# A nanobody against the sulfur reduction protein DsrE

The target is the sulfur reduction protein DsrE from the Terrabacteria group. Its binding site combines a strand near the C-terminus, the helix preceding it, and parts of a neighbouring strand and nearby loops.

Target sequence: MKTLTMFLTTTPYAYENTHTAIQLARAALDKGYAVNLFASADGVHNFSRDQNPKGLPHASKEFAELMARGLRVELCGTCLNFRGIGADDFLPGAEPSSMKRLFGLMKLSDVFITLGS

Starting nanobody (VHH) sequence: QVQLQESGGGLVQPGGSLRLSCAASGDFSSIKIIGWYRQAPGHQRELVAVKLNAYYPLYTESVKGRFTISRDNARKMVYLQMNSLKPEDTAVYYCNANLTYIIYRGNDDYSYWGQGTQVTVSS

Folding the sequences together gives this model.
């Protein structure tokens, strides 16, 4: 089984990277990949609860659906702390994580993709 | 396409510093991901430092806080500043450049390597 990891650093609704991440995760899951997403910097906002976008695909809802299909989501803990985001503020199943873990994911993955500004 | 040439290696005492340089020729502006790898005798080549974008350097745990990867676009150079060197840092160091935002394990089609520069840390 092949492993895909995405490193997402941009906020939803301002950049195309969130849409790209969702579509890549969906396609990779359909092909039987193990799929990881590591969100850092403003990318952590993709996983905030209670988003209400108008006229745009709902980022956290689409990620929640993908997580139910096996997408693993890790959030930079330092980036959460800097932004005042607590455990009650992001999607269940997303886990606080570290840059050490990101380095490990990069080494273990068959494909590693950066999605940033 | 890009060609890479490392320099700045040498013999240094424990606790010392070296600055490795990687001169790029060709299309430097197309480089999306830059990294430094090292290989000690009898070991596999290992990733030491990688710069995934302008703001996100990552380091293997044993060098964190001691090594700094940087990129100078004006001079078309990539650097590895190595401080507080230890005997276990002894290796051949390789500069690596990827022309895409994607790294494929076991496939070098989108990546370019230098010839390497020897770093030896001994008293």
């Amino acid at each position: 089984m092949k492993t895909l990891t995405m490193f997402l650093t941009t906020t939803p609704y301002a950049y195309e990277n969130t849409h790209t991440a969702i579509q890549l995760a969906r396609a990779a899951l359909d092909k039987g990949y193990a799929v990881n997403l590591f969100a850092s910097a403003d990318g952590v906002h993709n996983f905030s609860r209670d988003q209400n976008p108008k006229g745009l695909p709902h980022a956290s809802k689409e990620f929640a659906e993908l997580m139910a299909r096996g997408l693993r989501v890790e959030l930079c803990g330092t980036c959460l702390n800097f932004r005042g985001i607590g455990a009650d503020d992001f999607l269940p199943g997303a886990e606080p994580s570290s840059m050490k873990r990101l380095f490990g994911l990069m080494k273990l993955s068959d494909v590693f993709i950066t999605l940033g500004s | 396409q890009v060609q890479l040439q490392e320099s700045g290696g040498g013999l240094v005492q424990p606790g010392g510093s070296l600055r490795l340089s990687c001169a790029a020729s060709g299309d430097f502006s197309s480089i999306k991901i830059i990294g430094w790898y090292r290989q000690a005798p009898g070991h596999q080549r290992e990733l030491v430092a990688v710069k995934l974008n302008a703001y996100y350097p990552l380091y293997t745990e044993s060098v964190k806080g001691r090594f700094t990867i940087s990129r100078d676009n004006a001079r078309k150079m990539v650097y590895l500043q190595m401080n507080s060197l230890k005997p276990e840092d002894t290796a051949v160091y390789y500069c690596n450049a990827n022309l895409t935002y994607i790294i494929y394990r076991g496939n070098d089609d989108y990546s370019y390597w230098g010839q390497g520069t020897q770093v030896t840390v001994s008293s």

All structures and outcomes here are computed rather than measured, with each effect drawn from a comparison of predicted interfaces. Numbering is sequential along each chain, with no antibody scheme, and residues belong to the binder unless marked as the target's.

In the starting model, CDR3 runs along target residues Asp110 to Thr114, while CDR2 and nearby framework residues cover the target helix and target Phe7. Each trial mutates the reference, meaning the best design so far, and is compared with it.

## The CDR3 strand and the CDR2 surface

Trial 1 puts asparagine in place of both Ile103 and Arg105, and the modelled complex seems far more loosely bound. In the reference, these CDR3 residues form backbone hydrogen bonds with target Phe112 and Asp110, respectively. Ile103 also rests against that phenylalanine, and Arg105 forms a salt bridge with the aspartate. Asparagine offers neither the hydrophobic surface nor the charge, but the variant cannot be placed reliably on the target, and either mutation could be responsible.

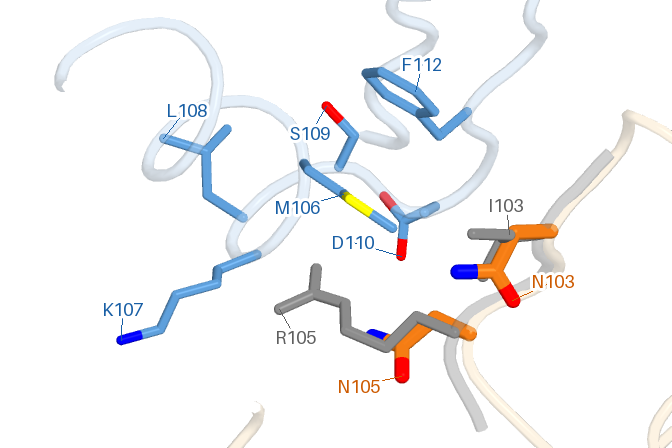
Asparagine in place of binder Ile103 and Arg105, with old side chains gray, new ones orange, and target residues, including Asp110 and Phe112, blue. Dashes in these pictures mark polar contacts in a single prediction; the text goes by what most predictions agree on, which may be fewer bonds.

Carrying valine in place of Tyr59 in trial 2, the binder is predicted to bind much like the reference. Either side chain at this CDR2 position only grazes target Phe103, so the ring probably adds little. Framework Leu47 loses its contact with target Met106 at no evident cost. The mutation is not kept.

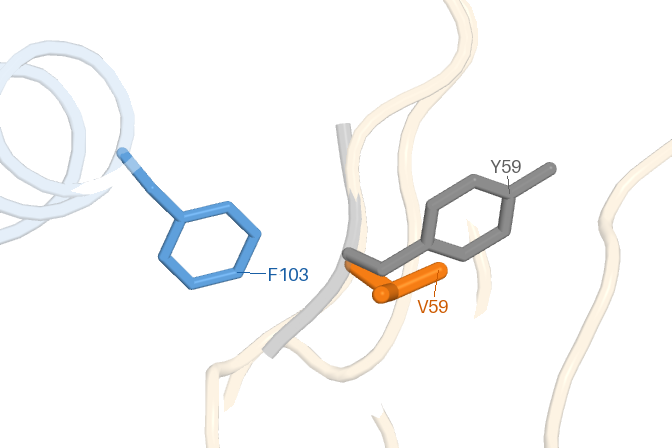
Valine in place of binder Tyr59, with target Phe103.

As for trial 3, with phenylalanine in place of Val50, serine in place of Asn53 and methionine in place of Ile103, predicted binding ends up far worse. Phe50 still meets target Met106, Met103 keeps its contacts with target Phe112, and position 53 remains peripheral. However, Leu52 in CDR2 loses touch with both of those target residues, suggesting that a larger neighbour may crowd it out.

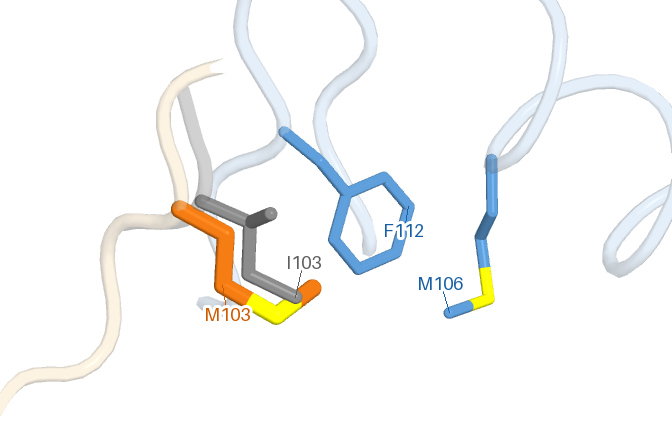
Methionine in place of binder Ile103, with target Met106 and Phe112.

Trial 4 examines glutamine in place of Tyr56, valine in place of Ile103 and tyrosine in place of Arg105, and the result is a large loss in predicted binding. In the reference, Tyr56 of CDR2 lies against target Phe7 and Ala41. The variant gives up that ring, shortens the side chain facing target Phe112 and removes the charge facing target Asp110. No dependable arrangement emerges to show which matters most.

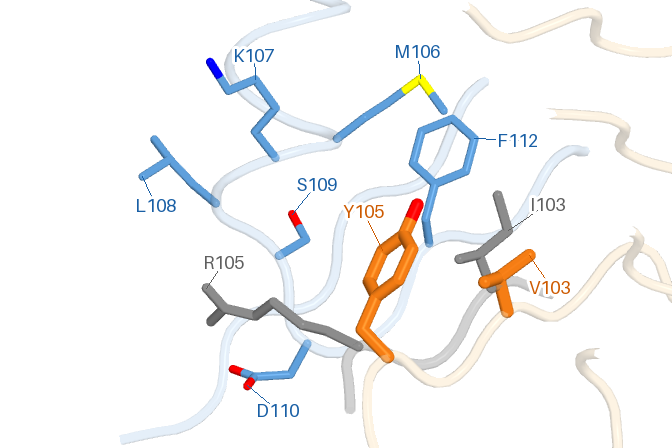
Valine in place of binder Ile103 and tyrosine in place of Arg105, with target Asp110 and Phe112.

With alanine in place of Tyr101, phenylalanine in place of Tyr104 and lysine in place of Arg105, the modelled complex of trial 5 seems about as tightly bound. Ala101 keeps the backbone hydrogen bond to target Thr114, and Phe104 still covers target Val111. Lys105 loses the salt bridge but stays paired with the backbone of target Asp110, and bonds to the backbone of target Lys107 instead of Leu108 and Ser109. The preserved backbone pairing may explain the tolerance. The starting design remains the reference.

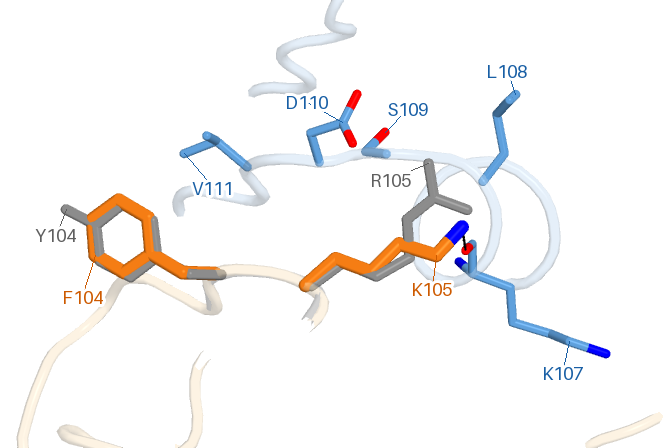
Phenylalanine in place of binder Tyr104 and lysine in place of Arg105, with target Lys107 through Val111.

Carrying asparagine in place of Leu52, tryptophan in place of Tyr56 and leucine in place of Tyr101, the binder of trial 6 is expected to bind far worse. Leu52 normally nestles among target Phe7, Met106, Phe112 and Thr114, a mostly hydrophobic setting that would suit an amide poorly. That is a plausible cause, but the variant's position is uncertain, and the bulkier Trp56 or the change opposite target Thr114 could contribute.

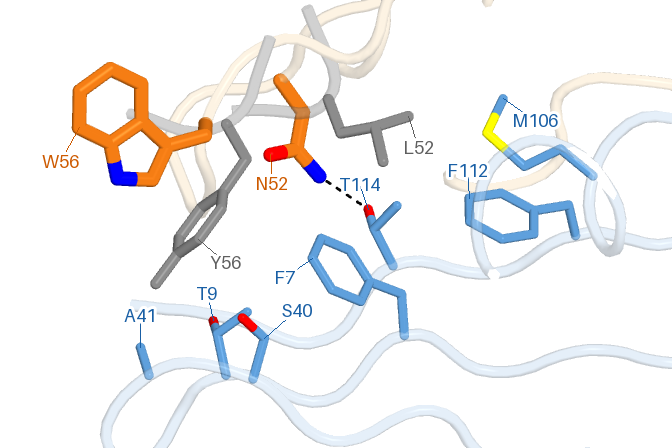
Asparagine in place of binder Leu52 and tryptophan in place of Tyr56, with target Phe7, Ala41, Met106 and Phe112.

## Around target Thr114 and Asp110

As for glutamate in place of Tyr101 in trial 7, the binder ends up with better predicted binding. Both residues make the same backbone hydrogen bond to target Thr114, so the contacts do not explain the gain. Glu101 is carried forward in the new reference.

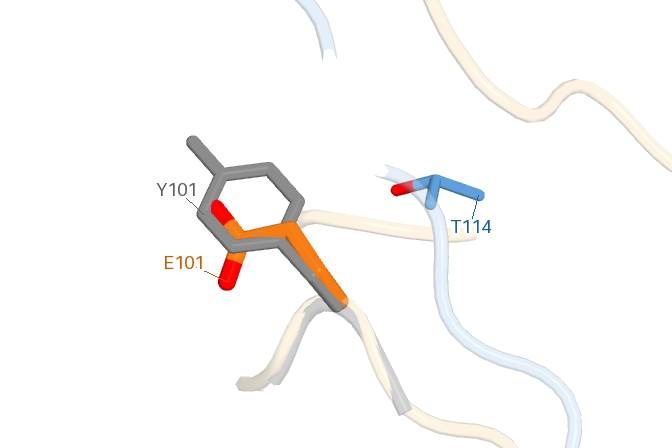
Glutamate in place of binder Tyr101, with target Thr114.

Trial 8 tests aspartate in place of Asn98, alanine in place of Glu101 and lysine in place of Arg105, and the computed result is a large loss relative to the reference. Position 98 in CDR3 has no lasting target contact in either form. Ala101 keeps its backbone bond and now leans on target Thr114. Lys105 loses the salt bridge to target Asp110 and the hydrogen bonds that arginine makes here to the backbone of target Lys107 and Leu108. Those losses, removal of the glutamate or an effect of Asp98 on loop shape could each play a part.

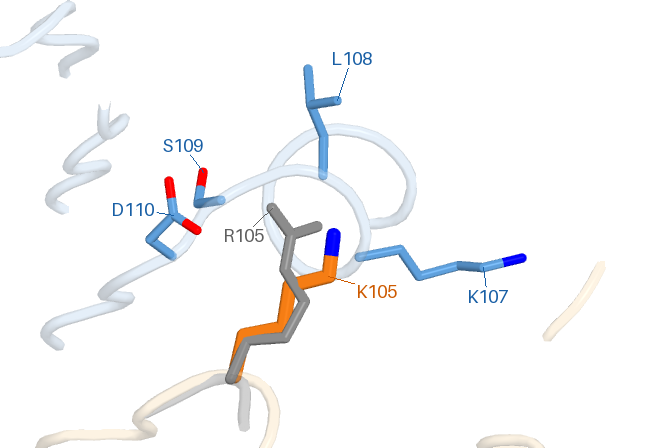
Lysine in place of binder Arg105, with target Lys107 through Asp110.

With isoleucine in place of Val50, histidine in place of Tyr56 and asparagine in place of Glu101, the modelled complex of trial 9 seems more tightly bound. Ile50 stays on target Met106, although Leu52 loses that contact. His56 remains against target Phe7 and trades a contact with target Thr9 for a hydrogen bond to target Ser40. Asn101 settles against target Thr114 and adds a side-chain hydrogen bond to its backbone. The new polar contacts may account for the gain, though no mutation is isolated. All three are carried forward.

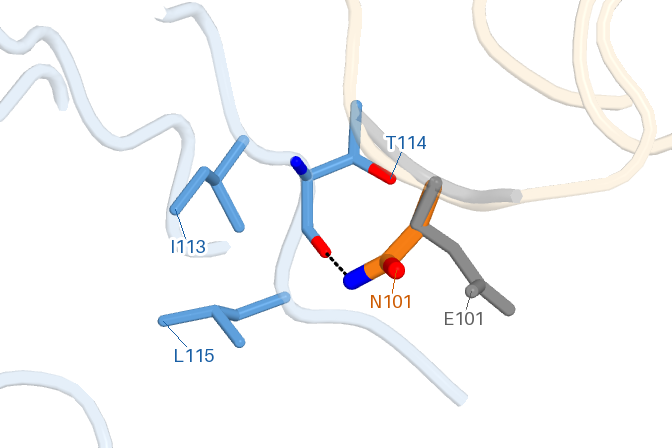
Asparagine in place of binder Glu101, with target Ile113, Thr114 and Leu115.

Carrying only lysine in place of Arg105, the binder of trial 10 is predicted to bind like the reference. The salt bridge and the bond to target Leu108 disappear, while bonds to the backbones of target Lys107 and Asp110 survive, and His56 gains a contact with target Met99. The salt bridge thus appears dispensable here, which makes lysine alone an unlikely explanation for trial 8. Arg105 stays.

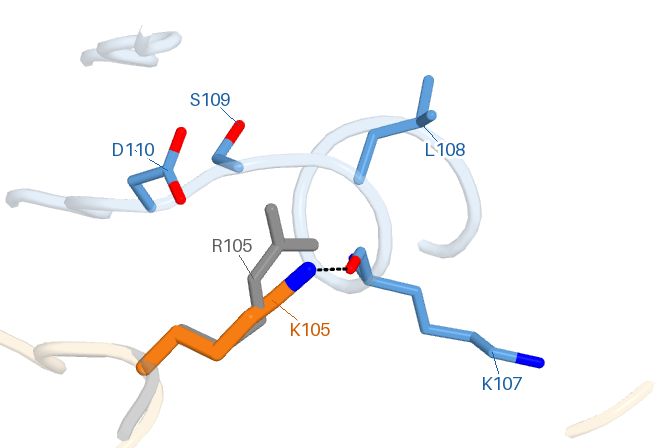
Lysine in place of binder Arg105, with target Lys107, Leu108, Ser109 and Asp110.

## CDR3 side chains and the target helix

As for asparagine in place of Tyr110 in trial 11, predicted binding ends up about as good as before. Neither residue at this CDR3 position engages the target consistently, which probably explains the indifference. The reference is unchanged.

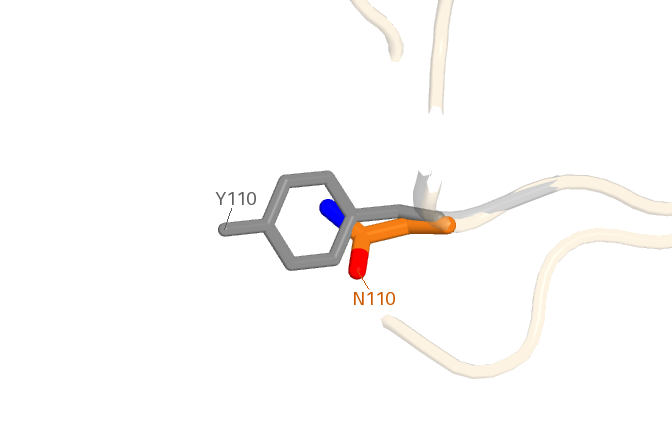
Asparagine in place of binder Tyr110, with no target residue near enough to draw.

Trial 12 examines glutamate in place of Leu58, arginine in place of Ile103 and histidine in place of Tyr104, and predicted binding falls far below the reference. Leu58 in CDR2 normally fits against Met99, Leu102 and Phe103 of the target helix, while Ile103 and Tyr104 cover target Phe112 and Val111. The variant finds no convincing fit. Burying charges against hydrophobic side chains is costly and is a likely cause, although the three effects cannot be separated.

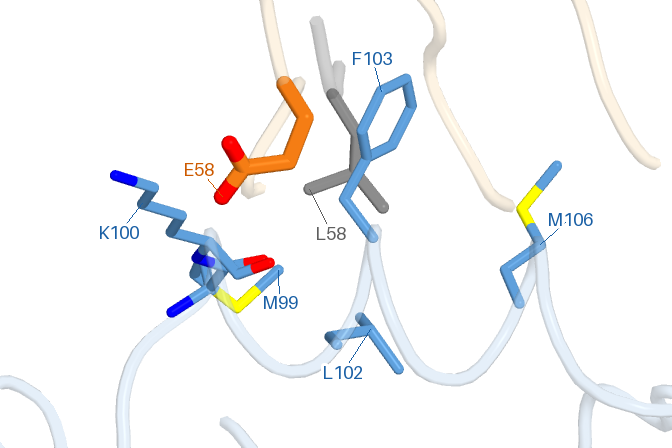
Glutamate in place of binder Leu58, with target Met99, Leu102 and Phe103.

With valine in place of Tyr59 and asparagine in place of Ile102, the modelled complex of trial 13 seems far more loosely bound. Ile102 lies against target Ile113 in the reference, whereas the variant has no well-defined position. Because Val59 is tolerated in trial 2, albeit in an earlier design, suspicion falls on the polar residue replacing one half of this hydrophobic pair.

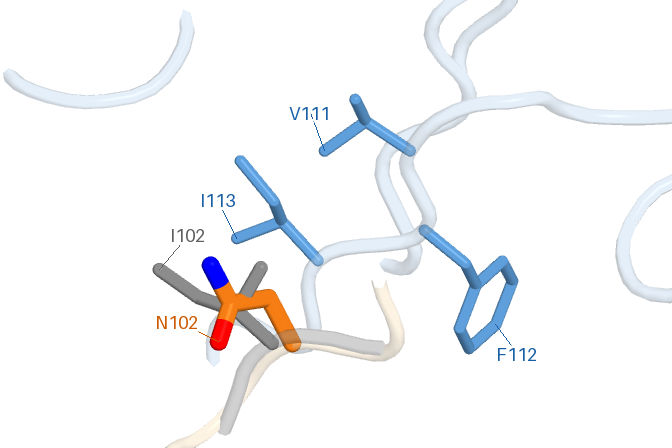
Asparagine in place of binder Ile102, with target Val111, Phe112 and Ile113.

Carrying lysine in place of Tyr104 in trial 14, the binder is expected to bind about as well as the reference. The contact with target Val111 goes, and lysine merely brushes target Asp110. Meanwhile, His56 reaches target Met99 and Arg105 gains a bond to the backbone of target Ser109. Either the ring contributes little or these gains offset its loss. Tyr104 is retained.

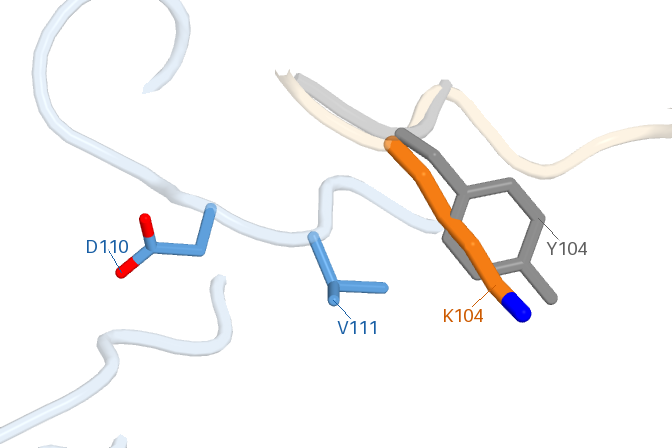
Lysine in place of binder Tyr104, with target Asp110 and Val111.

As for leucine in place of Asn101 in trial 15, the binder ends up with worse predicted binding. Leucine is similar in size and preserves both the backbone pairing and the packing with target Thr114, but its side chain cannot form a hydrogen bond. This single mutation suggests that the amide's extra bond to the target backbone is useful.

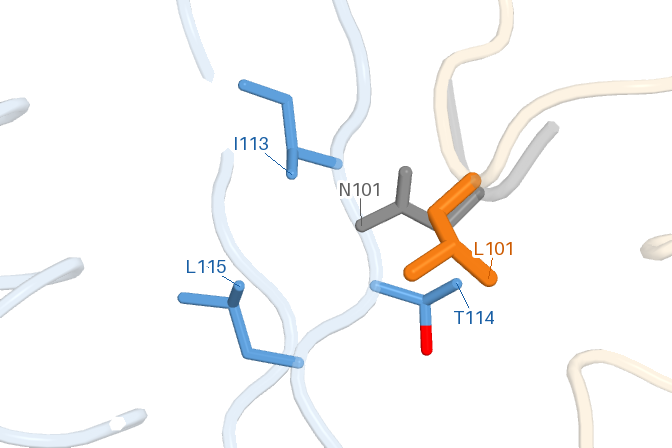
Leucine in place of binder Asn101, with target Ile113, Thr114 and Leu115.

Trial 16 tests asparagine in place of Ile33, tryptophan in place of Tyr59 and methionine in place of Ile102, and the result is a large predicted loss of binding. In the reference, Ile33 of CDR1 only skims target Thr114 and Tyr59 is similarly marginal, while Ile102 sits on target Ile113. The variant's placement is too uncertain to yield contacts. Flexible methionine may fit less well than isoleucine, but the other mutations could also disturb the binder's own structure.

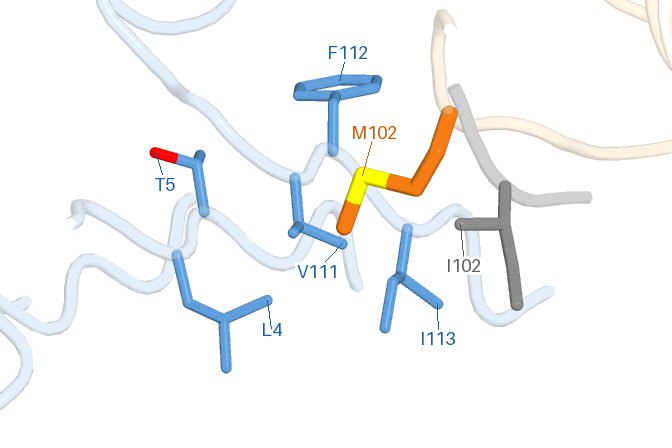
Methionine in place of binder Ile102, with the variant laid onto the earlier design's pose beside target Leu4, Val111 and Ile113.

With phenylalanine in place of Ile102 as the only mutation, the modelled complex of trial 17 seems far more loosely bound. The ring still touches target Ile113, so the contacts alone do not explain the drop. Together with trials 13 and 16, this suggests that shape matters as well as hydrophobicity, perhaps because β-branched isoleucine favors an extended strand. Ile102 stays.

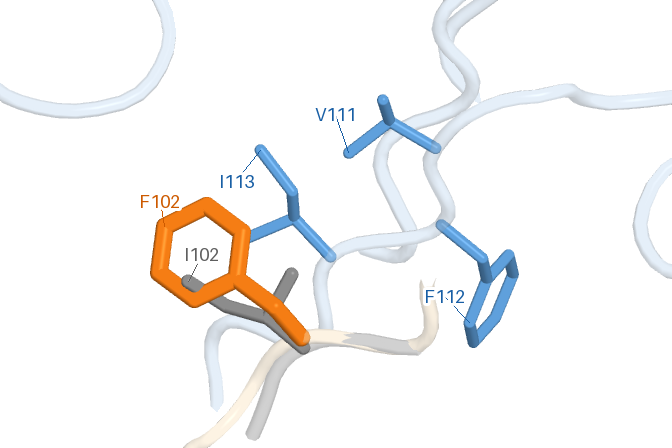
Phenylalanine in place of binder Ile102, with target Val111, Phe112 and Ile113.

## CDR2 around target Phe7

Carrying tyrosine in place of His56 and alanine in place of Pro57, the binder of trial 18 is predicted to bind better than the reference. Tyr56 keeps the contact with target Phe7 and the hydrogen bond to target Ser40, and adds packing against target Thr9, Ser40 and Met99. Position 57 makes no steady contact before or after. Tyrosine now reaches more of the target than it does in the starting design, possibly because removing proline frees the backbone, though no trial isolates that effect. Both mutations are carried forward.

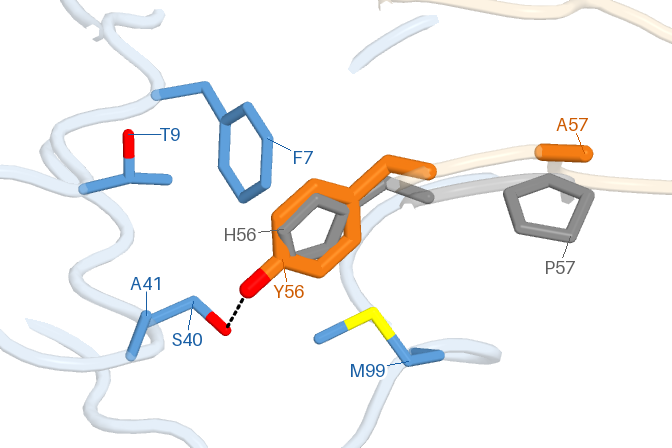
Tyrosine in place of binder His56 and alanine in place of Pro57, with target Phe7, Thr9, Ser40 and Met99.

As for trial 19, with tryptophan in place of Leu52, methionine in place of Tyr56 and tyrosine in place of Asn101, predicted binding ends up far worse. Trp52 touches the same target residues as leucine, and Leu47 regains target Met106. Met56 keeps target Phe7 and Met99 but loses target Thr9 and Ser40, including the hydrogen bond. Tyr101 retains only the backbone pairing with target Thr114. The missing side-chain hydrogen bonds may explain the loss, perhaps compounded by the bulk of tryptophan.

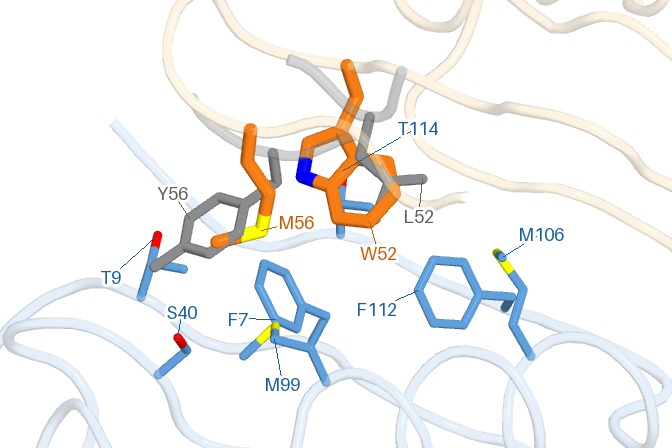
Tryptophan in place of binder Leu52 and methionine in place of Tyr56, with target Phe7, Ser40, Met99 and Phe112.

## The whole interface

The best design overall comes from trial 18 and is predicted to bind far better than the start. It carries isoleucine in place of Val50, alanine in place of Pro57 and asparagine in place of Tyr101, with position 56 back to its original tyrosine.

Final sequence: QVQLQESGGGLVQPGGSLRLSCAASGDFSSIKIIGWYRQAPGHQRELVAIKLNAYYALYTESVKGRFTISRDNARKMVYLQMNSLKPEDTAVYYCNANLTNIIYRGNDDYSYWGQGTQVTVSS

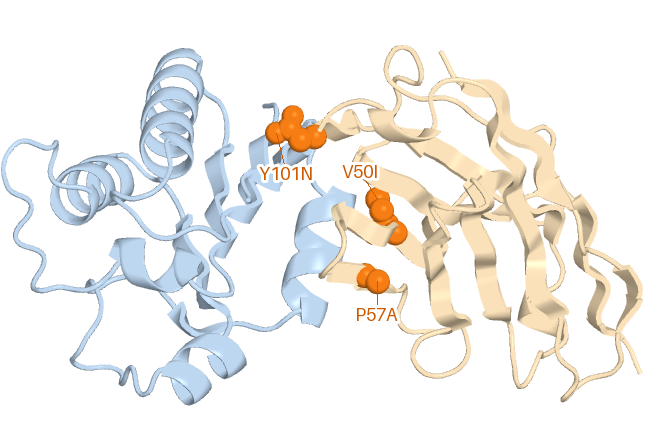
The final complex, with the target pale blue, the binder pale orange and side chains that differ from the start as orange spheres.

The predictions favor a CDR3 that pairs with the target strand, using the backbones of binder positions 101, 103 and 105 against target Thr114, Phe112 and Asp110. At 101 they favor asparagine, whose side chain adds a hydrogen bond, over leucine, and glutamate also improves on tyrosine. They favor isoleucine at 102 and 103, against target Ile113 and Phe112. Every replacement of either accompanies a large loss, although only 102 is tested alone. Position 105 accepts arginine or lysine, while uncharged residues there appear only in combinations that fare badly.

On the adjoining surface, the predictions favor aliphatic side chains: Ile50 on target Met106, Leu52 against target Phe7 and Phe112, and Leu58 on the target helix, where framework Leu47 and Thr60 also meet target Phe103. Position 56 does best with a ring that can both cover target Phe7 and hydrogen-bond to target Ser40, particularly tyrosine alongside Ala57.

Valine at 59, lysine at 104 and asparagine at 110 each change predicted binding little. Phenylalanine at 102 is the clearest thing to avoid. Combined mutations also argue against polar or charged residues at 52, 58, 102 and 103, and against large aromatic rings at 50 and 52.